The starting design is an antibody Fv that sits against a helical surface of a DUF1641 domain-containing protein from Aeromonas.

Starting design: VH: QVQLVQSGAEVKKPGASVKVSCKASGYTFTDRLINWMRQAPGQGLEWMGWINPDSGNTKYADKFQGRVTFTLDTSISTAYMELSRLRSDDTAVYYCARSWNWSSPFKYWGQGTLVTVSS VL: DVVMTQSPLSLPVTLGQPASISCRSSQSLVRSGGQSFLHWYLQKPGQSPQLLIYKASNRKSGVPDRFSGSGSGTDFTLKISRVEAEDVGVYYCMQTVQLPLTFGQGTKLEIK

Target: MNSHIKTKLAQVDALASALHHTCFRNVELLDSQLLIDLLNPLADLIDELEEMCTGTELAAMTQRNSRYLAAMLKVIAGNQSMVEPCMMADLLIPILTSLDAVEVQIRQVNVMGSGARQELHS

Co-folded model of the target and the binder:
């Protein structure tokens, strides 16, 4: 299970990072529907990560990823037909930050061995 | 875990209305769309529409416009589908399903609610 | 409305043999992001539908790797490399490219 979670986390992080980097380097206004379509794969991966972490100590953190993405989609859908790339990049930061926190927690669990969880620094 | 639990089976006479509930748990109710489908006995699936629990906005398939109403009680994380002026060809299993947005697939479905319309 | 046409509508298959289900749309299911908004569901007897494949080729987590999806634009295929007894049910394709959302008629897979 942890190897599957680690793999899924890497996929989510890679896609979110690629979207953030691509949006940050673009200066043209982006169509809201195009942004929804580009975010759909990220939504799928975040759903899968949350499902995999259900019933674990990671559940609350991965639910926060879902909450941040939902908030991002609400902003994009709020009657704007066009979105600035820098706004898109800024909206991804909470998701990337939350993914980093999940990764740190997974690493701390692996260092400490089987089963037991310990309060993490971050 | 995400669950959608629907109300029990209903038997109605032609001309009546039915209101089916869909109670969500395991996630923040306002973060996802609720879609409604139906499936007549031995038939395929038919999309009826969706409601956005965050805004209250609805979209109804044209076939059902004027007869179907989607409503919410967000205090109990519940969506409702009311179908009025029932006919015998409204006999079907009605499903709710959660999606991220209007272009996303349905990963979580309710168990279905059989509505039988007979004289 | 986008019309979704499945074939065959009935598919008897011998255990352990491959199966293939076709779904054709009346319009392209590709949007400006290049993805095909075509999804596959299995409804096992007496159950709600369950998602198998999303966006033509992406297997949902927990779905066995004997299921695969392919195609783009208007022509899509679901393949099962080796049919098992638990694969029995009705398979539906669904498009989410435009409203109203529409399903194919269903393909009933049975073990013969």
């Amino acid at each position: 299970m942890n190897s599957h979670i680690k793999t899924k986390l890497a996929q989510v992080d890679a896609l979110a990072s690629a979207l953030h980097h691509t949006c940050f380097r673009n200066v043209e206004l982006l169509d809201s529907q195009l942004l929804i379509d580009l975010l759909n794969p990220l939504a799928d991966l975040i759903d899968e990560l949350e499902e995999m972490c259900t019933g674990t100590e990671l559940a609350a953190m991965t639910q926060r990823n879902s909450r941040y993405l939902a908030a991002m989609l609400k902003v994009i859908a709020g009657n704007q037909s066009m979105v600035e790339p820098c706004m898109m990049a800024d909206l991804l930061i909470p998701i990337l930050t939350s993914l980093d926190a999940v990764e740190v927690q997974i690493r701390q669990v692996n260092v400490m061995g089987s089963g037991a969880r310990q309060e993490l620094h971050s | 875990q995400v669950q959608l639990v629907q109300s029990g089976a209903e038997v109605k006479k032609p001309g009546a209305s039915v209101k089916v509930s869909c109670k969500a748990s395991g996630y923040t109710f306002t973060d996802r769309l609720i879609n409604w489908m139906r499936q007549a006995p031995g038939q395929g699936l038919e999309w009826m529409g969706w409601i956005n629990p965050d805004s209250g906005n609805t979209k109804y398939a044209d076939k059902f416009q004027g007869r179907v109403t989607f409503t919410l009680d967000t205090s109990i994380s519940t969506a409702y589908m009311e179908l009025s002026r029932l006919r015998s060809d409204d006999t079907a299993v009605y499903y709710c399903a959660r999606s991220w947005n209007w272009s996303s697939p349905f990963k979580y479905w309710g168990q279905g609610t059989l509505v039988t319309v007979s004289s | 409305d986008v019309v979704m046409t499945q074939s065959p509508l009935s598919l008897p298959v011998t255990l352990g043999q491959p199966a293939s289900i076709s779904c054709r749309s009346s319009q392209s299911l590709v949007r400006s992001g290049g993805q095909s908004f075509l999804h596959w569901y299995l409804q096992k007897p007496g159950q709600s539908p369950q998602l198998l494949i999303y966006k033509a080729s992406n297997r949902k987590s927990g779905v066995p790797d004997r299921f695969s999806g392919s195609g783009s634009g208007t022509d899509f295929t679901l393949k099962i490399s080796r049919v098992e007894a638990e694969d029995v049910g009705v398979y539906y394709c669904m498009q989410t490219v435009q409203l109203p959302l529409t399903f194919g008629q269903g393909t009933k897979l049975e073990i013969k």

All structures and binding outcomes here are computed predictions, not measurements. Numbering is sequential along each chain. Binder residues are marked heavy or light, and the rest belong to the target.

Heavy Trp100, in CDR-H3, lies among Ala43, Leu69, Ala70 and Leu73. Heavy Asp31 and heavy Asp54 face a basic patch formed by Arg67 and Lys74, while basic residues from both chains meet the acidic Asp37, Asp44, Asp47 and Glu51.

Heavy Trp100 touches Ala43, Asp47, Ser66, Leu69, Ala70 and Leu73, and hydrogen-bonds to Asp47 and the Ala43 backbone. Is predicted binding preserved, improved, or reduced following heavy W100R?

Result: Reduced. The design has no reliable pose, so its contacts are unknown. A flexible, charged arginine probably replaces the broad indole ring poorly on this largely nonpolar patch.

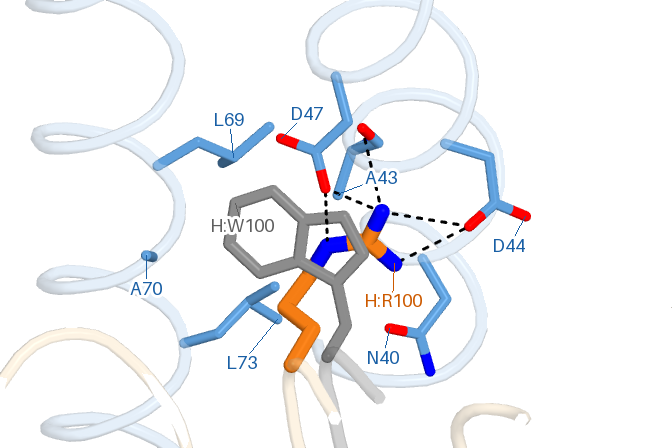
Heavy W100R, with the old side chain gray, the new one orange, and target residues including Ala43, Asp47 and Leu73 blue. The close-ups each come from a single predicted structure, whose polar contacts are dashed; the text goes by what most predictions agree on, which may be fewer bonds.

Heavy W100Y puts a different aromatic residue where tryptophan meets Ala43, Asp47 and Leu69. Is this design expected to bind better or worse than the starting one?

Result: Far worse. No dependable pose emerges. Aromatic character alone seems insufficient, perhaps because tyrosine's ring is smaller and its hydrogen-bond donor sits elsewhere.

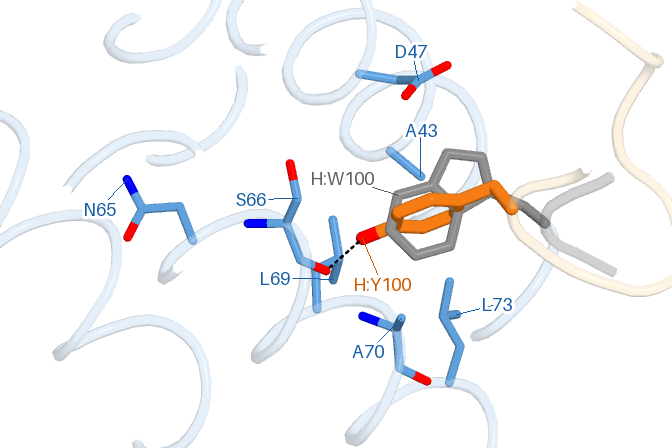
Heavy W100Y beside Ala43, Asp47, Leu69 and Leu73.

Heavy Asp31, in CDR-H1, forms salt bridges with Arg67 and Lys74 and touches Ala70. Light Gln35, in CDR-L1, rests on Pro41 and hydrogen-bonds to the Asp37 backbone. How do heavy D31Q and light Q35S together rate for predicted binding?

Result: Very harmful, most likely. The new contacts are uncertain. Removing the negative charge or shortening the light-chain residue could each cost binding, and this design cannot separate them.

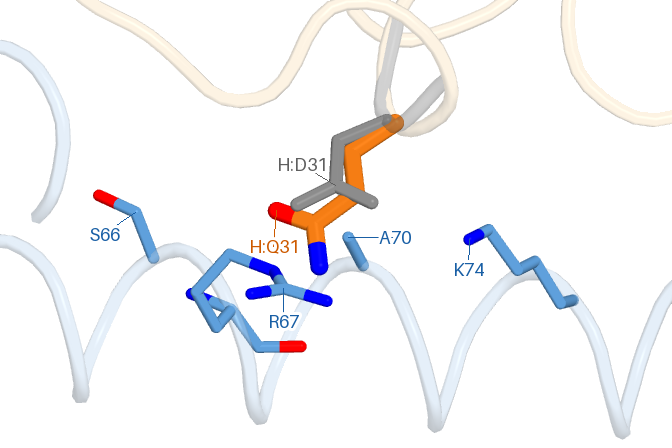
Heavy D31Q, laid onto the earlier design's pose, near Arg67, Ala70 and Lys74.

In CDR-H3, heavy Trp100 covers the patch around Leu69, and heavy Trp102 leans on Gln33. What do heavy W100L and heavy W102T together do to predicted binding?

Result: They weaken it greatly. The complex cannot be modelled with confidence. Losing both large rings probably sacrifices packing, though each mutation's share is unknown.

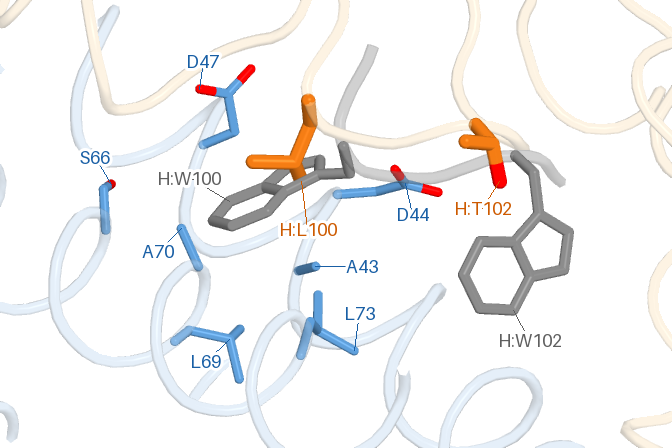
Heavy W100L and heavy W102T, with Ala43, Asp47, Leu69 and Leu73.

Heavy W100I places a branched, nonpolar side chain where tryptophan contacts Ala43, Asp47 and Leu73. Is this design predicted to strengthen or weaken binding?

Result: Predicted to weaken it greatly. No trustworthy pose is available, but hydrophobicity alone appears inadequate. Isoleucine has neither the indole's flat face nor its hydrogen-bond donor.

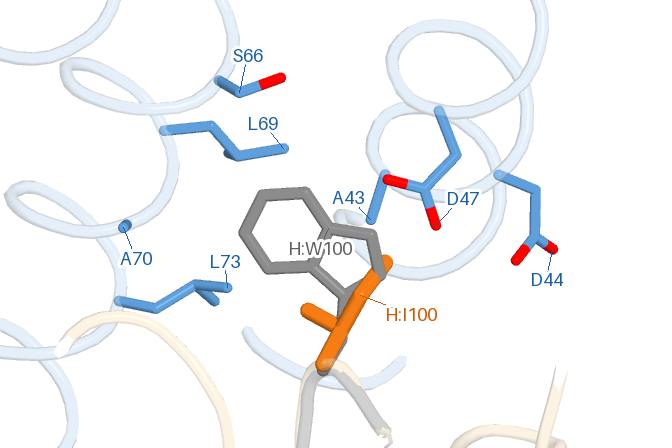
Heavy W100I, laid onto the earlier design's pose, among Ala43, Asp47, Leu69 and Leu73.

Light Arg31, in CDR-L1, lies against Asp37 and forms a salt bridge with it. Is predicted binding preserved, improved, or reduced following light R31Y?

Result: Reduced. The tyrosine's placement is unresolved. A rigid, bulky ring may fit poorly here, so the loss need not come from the missing salt bridge.

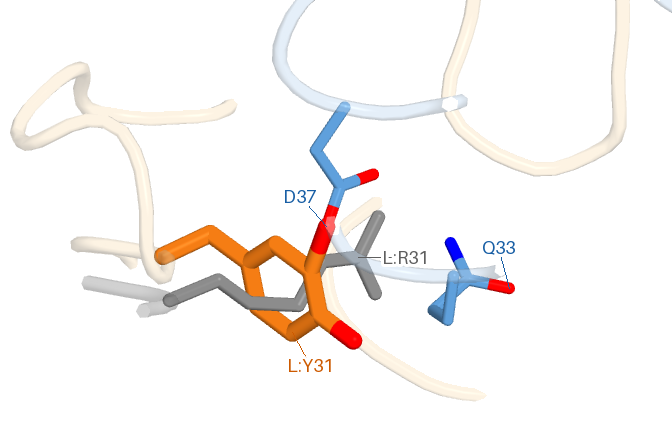
Light R31Y beside Gln33 and Asp37.

Heavy Thr30, in CDR-H1, only grazes Lys74, whereas heavy Trp100 nestles between Ala43 and Ala70. Are heavy T30Q and heavy W100Q together expected to leave binding better or worse?

Result: Far worse. The binding geometry is unclear. The earlier designs make the lost tryptophan the likelier cause, although heavy T30Q may contribute.

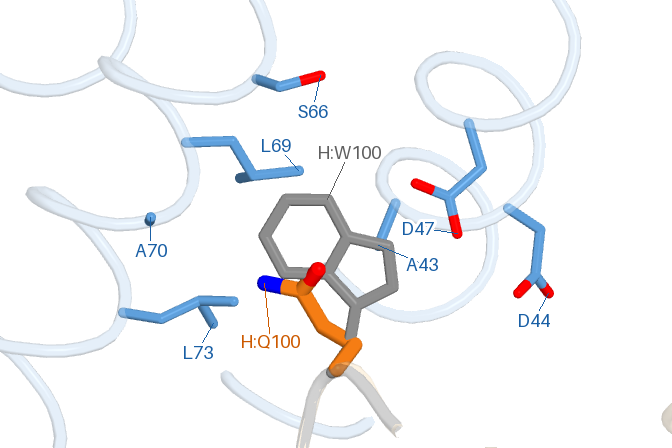
Heavy W100Q, laid onto the earlier design's pose, near Ala43, Asp47 and Ala70.

Heavy T30Y alone enlarges the residue that skims Lys74. How does this mutation rate for predicted binding?

Result: Harmful, most likely. With no reliable pose, contacts cannot explain the loss, though a large ring might disturb the loop. The starting design remains the best design so far.

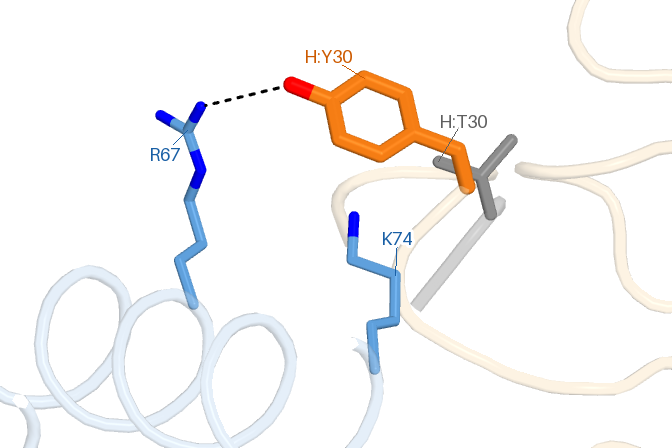
Heavy T30Y near Arg67 and Lys74.

Heavy Tyr108, in CDR-H3, hydrogen-bonds to Glu51, while light Ser36, in CDR-L1, has no lasting contact with the target. What do heavy Y108Q and light S36T together do to predicted binding?

Result: They strengthen it, and both are carried forward. Heavy Gln108 keeps the bond to Glu51, and light Thr36 still has no regular partner. Heavy Lys107 gains a salt bridge with Asp44, while light Arg31 loses its packing against Asp37 but keeps the salt bridge. The slimmer glutamine may let CDR-H3 settle against the acidic surface, but neither mutation can be credited alone.

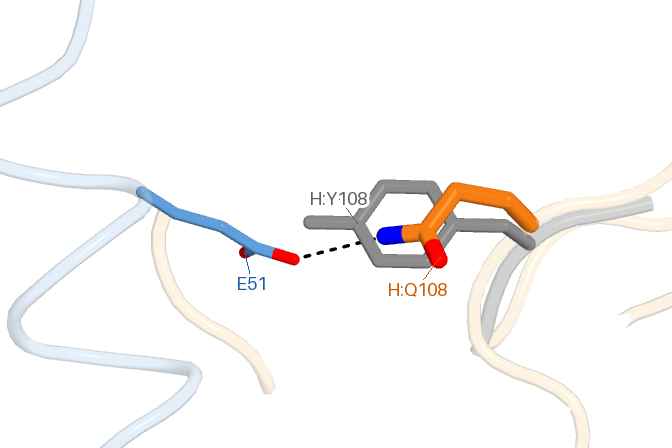
Heavy Y108Q beside Glu51.

Heavy Lys107, in CDR-H3, now forms salt bridges with Asp44 and Asp47 and rests against the latter. Is heavy K107R predicted to strengthen or weaken binding?

Result: Predicted to strengthen it, so the mutation is kept. Heavy Arg107 forms salt bridges with Asp47, Glu48 and Glu51 and lies along Asp47 and Glu48. The link to Asp44 disappears, as does the packing of light Ser61 against Glu48. Arginine's broad guanidinium group probably spans these clustered carboxylates better than lysine's amine.

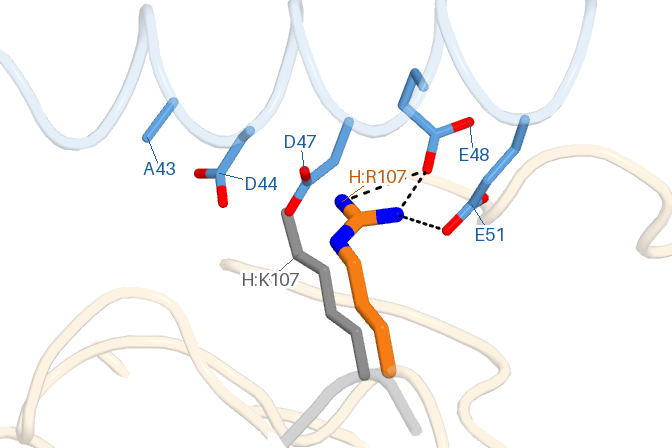
Heavy K107R among Asp44, Asp47, Glu48 and Glu51.

In the best design so far, heavy Thr28 of CDR-H1 touches and hydrogen-bonds to Arg67, and light Arg31 pairs with Asp37. Are heavy T28Q and light R31E together expected to leave binding better or worse?

Result: Neither; predicted binding looks about equal, and the pair is not kept. Heavy Gln28 touches Arg67 without the hydrogen bond, light Glu31 makes no persistent contact, and heavy Asn101 loses its bond to Asn40. Meanwhile, the heavy Gly26 backbone hydrogen-bonds to Gln63, and light Lys55 bonds to Asn40 and presses against Asp44. These gains may offset the losses, and the Asp37 salt bridge seems dispensable in this setting.

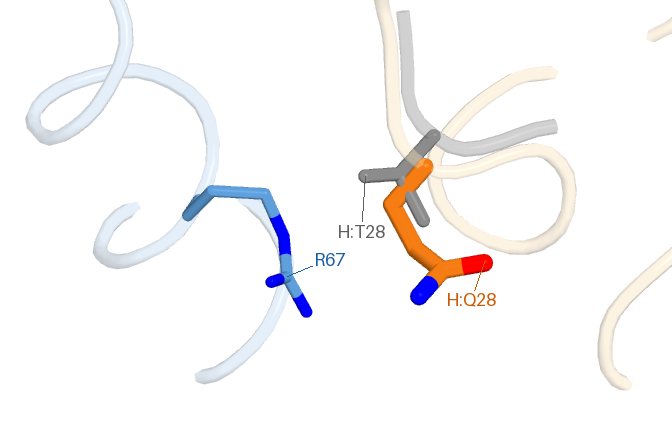
Heavy T28Q beside Arg67.

Light Tyr54, a framework residue, lies across Asp44 and Glu48. How does light Y54R rate for predicted binding?

Result: Harmful, most likely. The arginine forms salt bridges with both acids and still rests on Asp44, while heavy Asn101 gains contact with Ile36 and heavy Trp102 with Gln33. However, light Lys55 loses its salt bridge with Asp44, and Glu48 loses packing from both this position and heavy Arg107. The added charge may compete for acids that already have partners, while giving up a well-fitting ring.

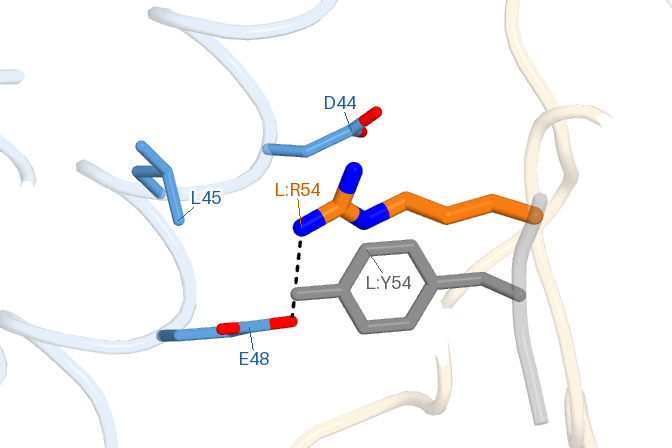
Light Y54R near Asp44, Leu45 and Glu48.

Heavy Asn101, in CDR-H3, hydrogen-bonds to Asn40. What does heavy N101V do to predicted binding?

Result: It strengthens binding and joins the best design so far. Valine settles against Ile36, and Asn40 finds a new hydrogen-bond partner in light Lys55. The likely benefit is a nonpolar contact gained without leaving Asn40 unsatisfied.

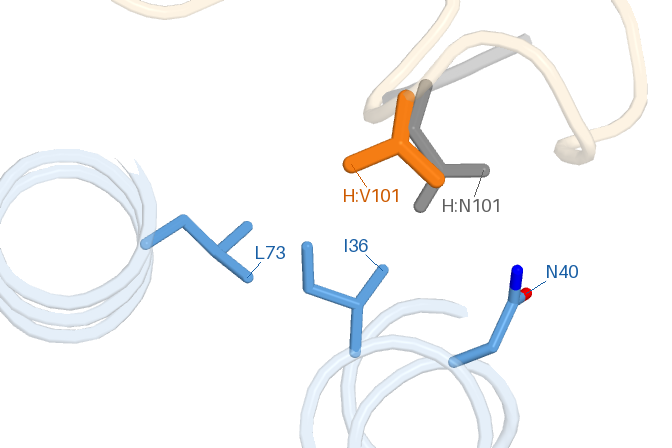
Heavy N101V with Ile36, Asn40 and Leu73.

Light Gly33, in CDR-L1, just brushes Leu34 and Leu38. Is light G33T predicted to strengthen or weaken binding?

Result: Neither; predicted binding stays about the same, and glycine is retained. Threonine touches Asp37, and light Gln35 gains a hydrogen bond to that residue's backbone. These additions may be too exposed to matter much.

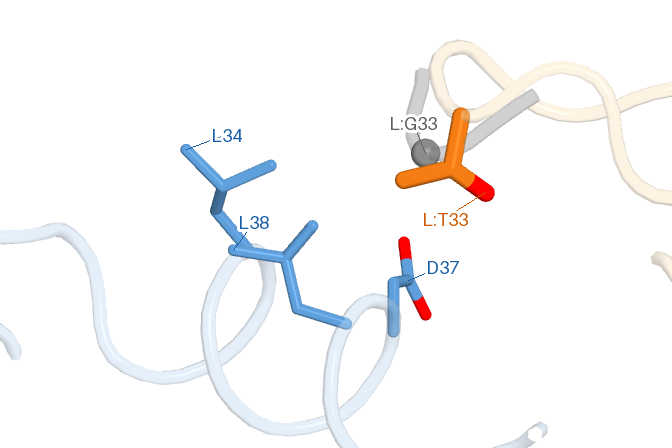
Light G33T near Leu34, Asp37 and Leu38.

In CDR-L2, light Lys55 hydrogen-bonds to Asn40 and forms a salt bridge with Asp44, while the light Ser61 backbone bonds to Glu48. Are light K55L and light S61K together predicted to strengthen or weaken binding?

Result: Predicted to weaken it greatly. Light Leu55 rests on Pro41 and makes none of lysine's polar contacts. Light Lys61 keeps the backbone bond and lies against Glu48 and Met52. Elsewhere, heavy Trp102 engages Gln33 and light Phe37 touches Asp37, but heavy Asp31 loses packing against Arg67. Removing the partner of Asn40 and Asp44 is a plausible cause, though neither mutation is tested alone.

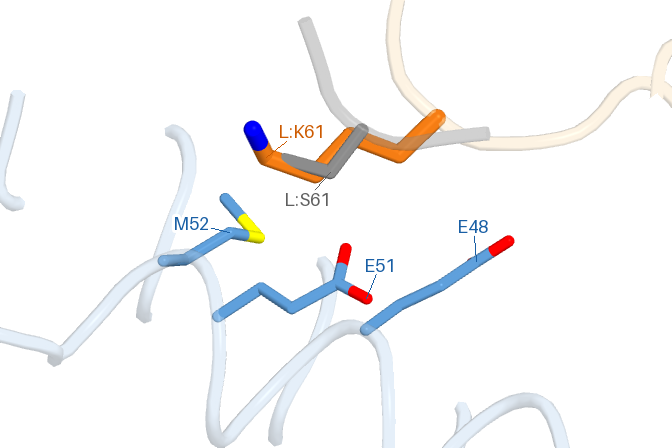
Light S61K beside Glu48, Glu51 and Met52.

The best design overall carries heavy N101V, heavy K107R, heavy Y108Q and light S36T. It is predicted to bind far better than the starting design, with a confidently modelled interface.

Final design: VH: QVQLVQSGAEVKKPGASVKVSCKASGYTFTDRLINWMRQAPGQGLEWMGWINPDSGNTKYADKFQGRVTFTLDTSISTAYMELSRLRSDDTAVYYCARSWVWSSPFRQWGQGTLVTVSS VL: DVVMTQSPLSLPVTLGQPASISCRSSQSLVRSGGQTFLHWYLQKPGQSPQLLIYKASNRKSGVPDRFSGSGSGTDFTLKISRVEAEDVGVYYCMQTVQLPLTFGQGTKLEIK

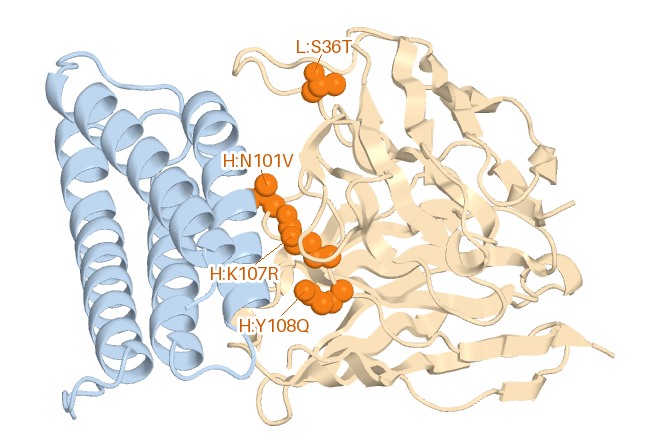
The whole final complex, with the target pale blue, the binder pale orange, and side chains that differ from the start as orange spheres.

The predictions favor tryptophan at heavy 100, where it combines broad packing with hydrogen bonds to Ala43 and Asp47. Around it, they favor valine at heavy 101 against Ile36, and arginine at heavy 107 across Asp47, Glu48 and Glu51. Heavy Gln108 and light Thr36 are supported only as a pair. Light Tyr54 is worth retaining, and paired mutations suggest keeping an acid at heavy 31 for Arg67 and Lys74, and lysine at light 55 for Asn40 and Asp44.

They disfavor replacing heavy Trp100, placing tyrosine at heavy 30 or light 31, and adding arginine at light 54. This target appears to reward complementary charge where it fits alongside the existing packing and charge pairs.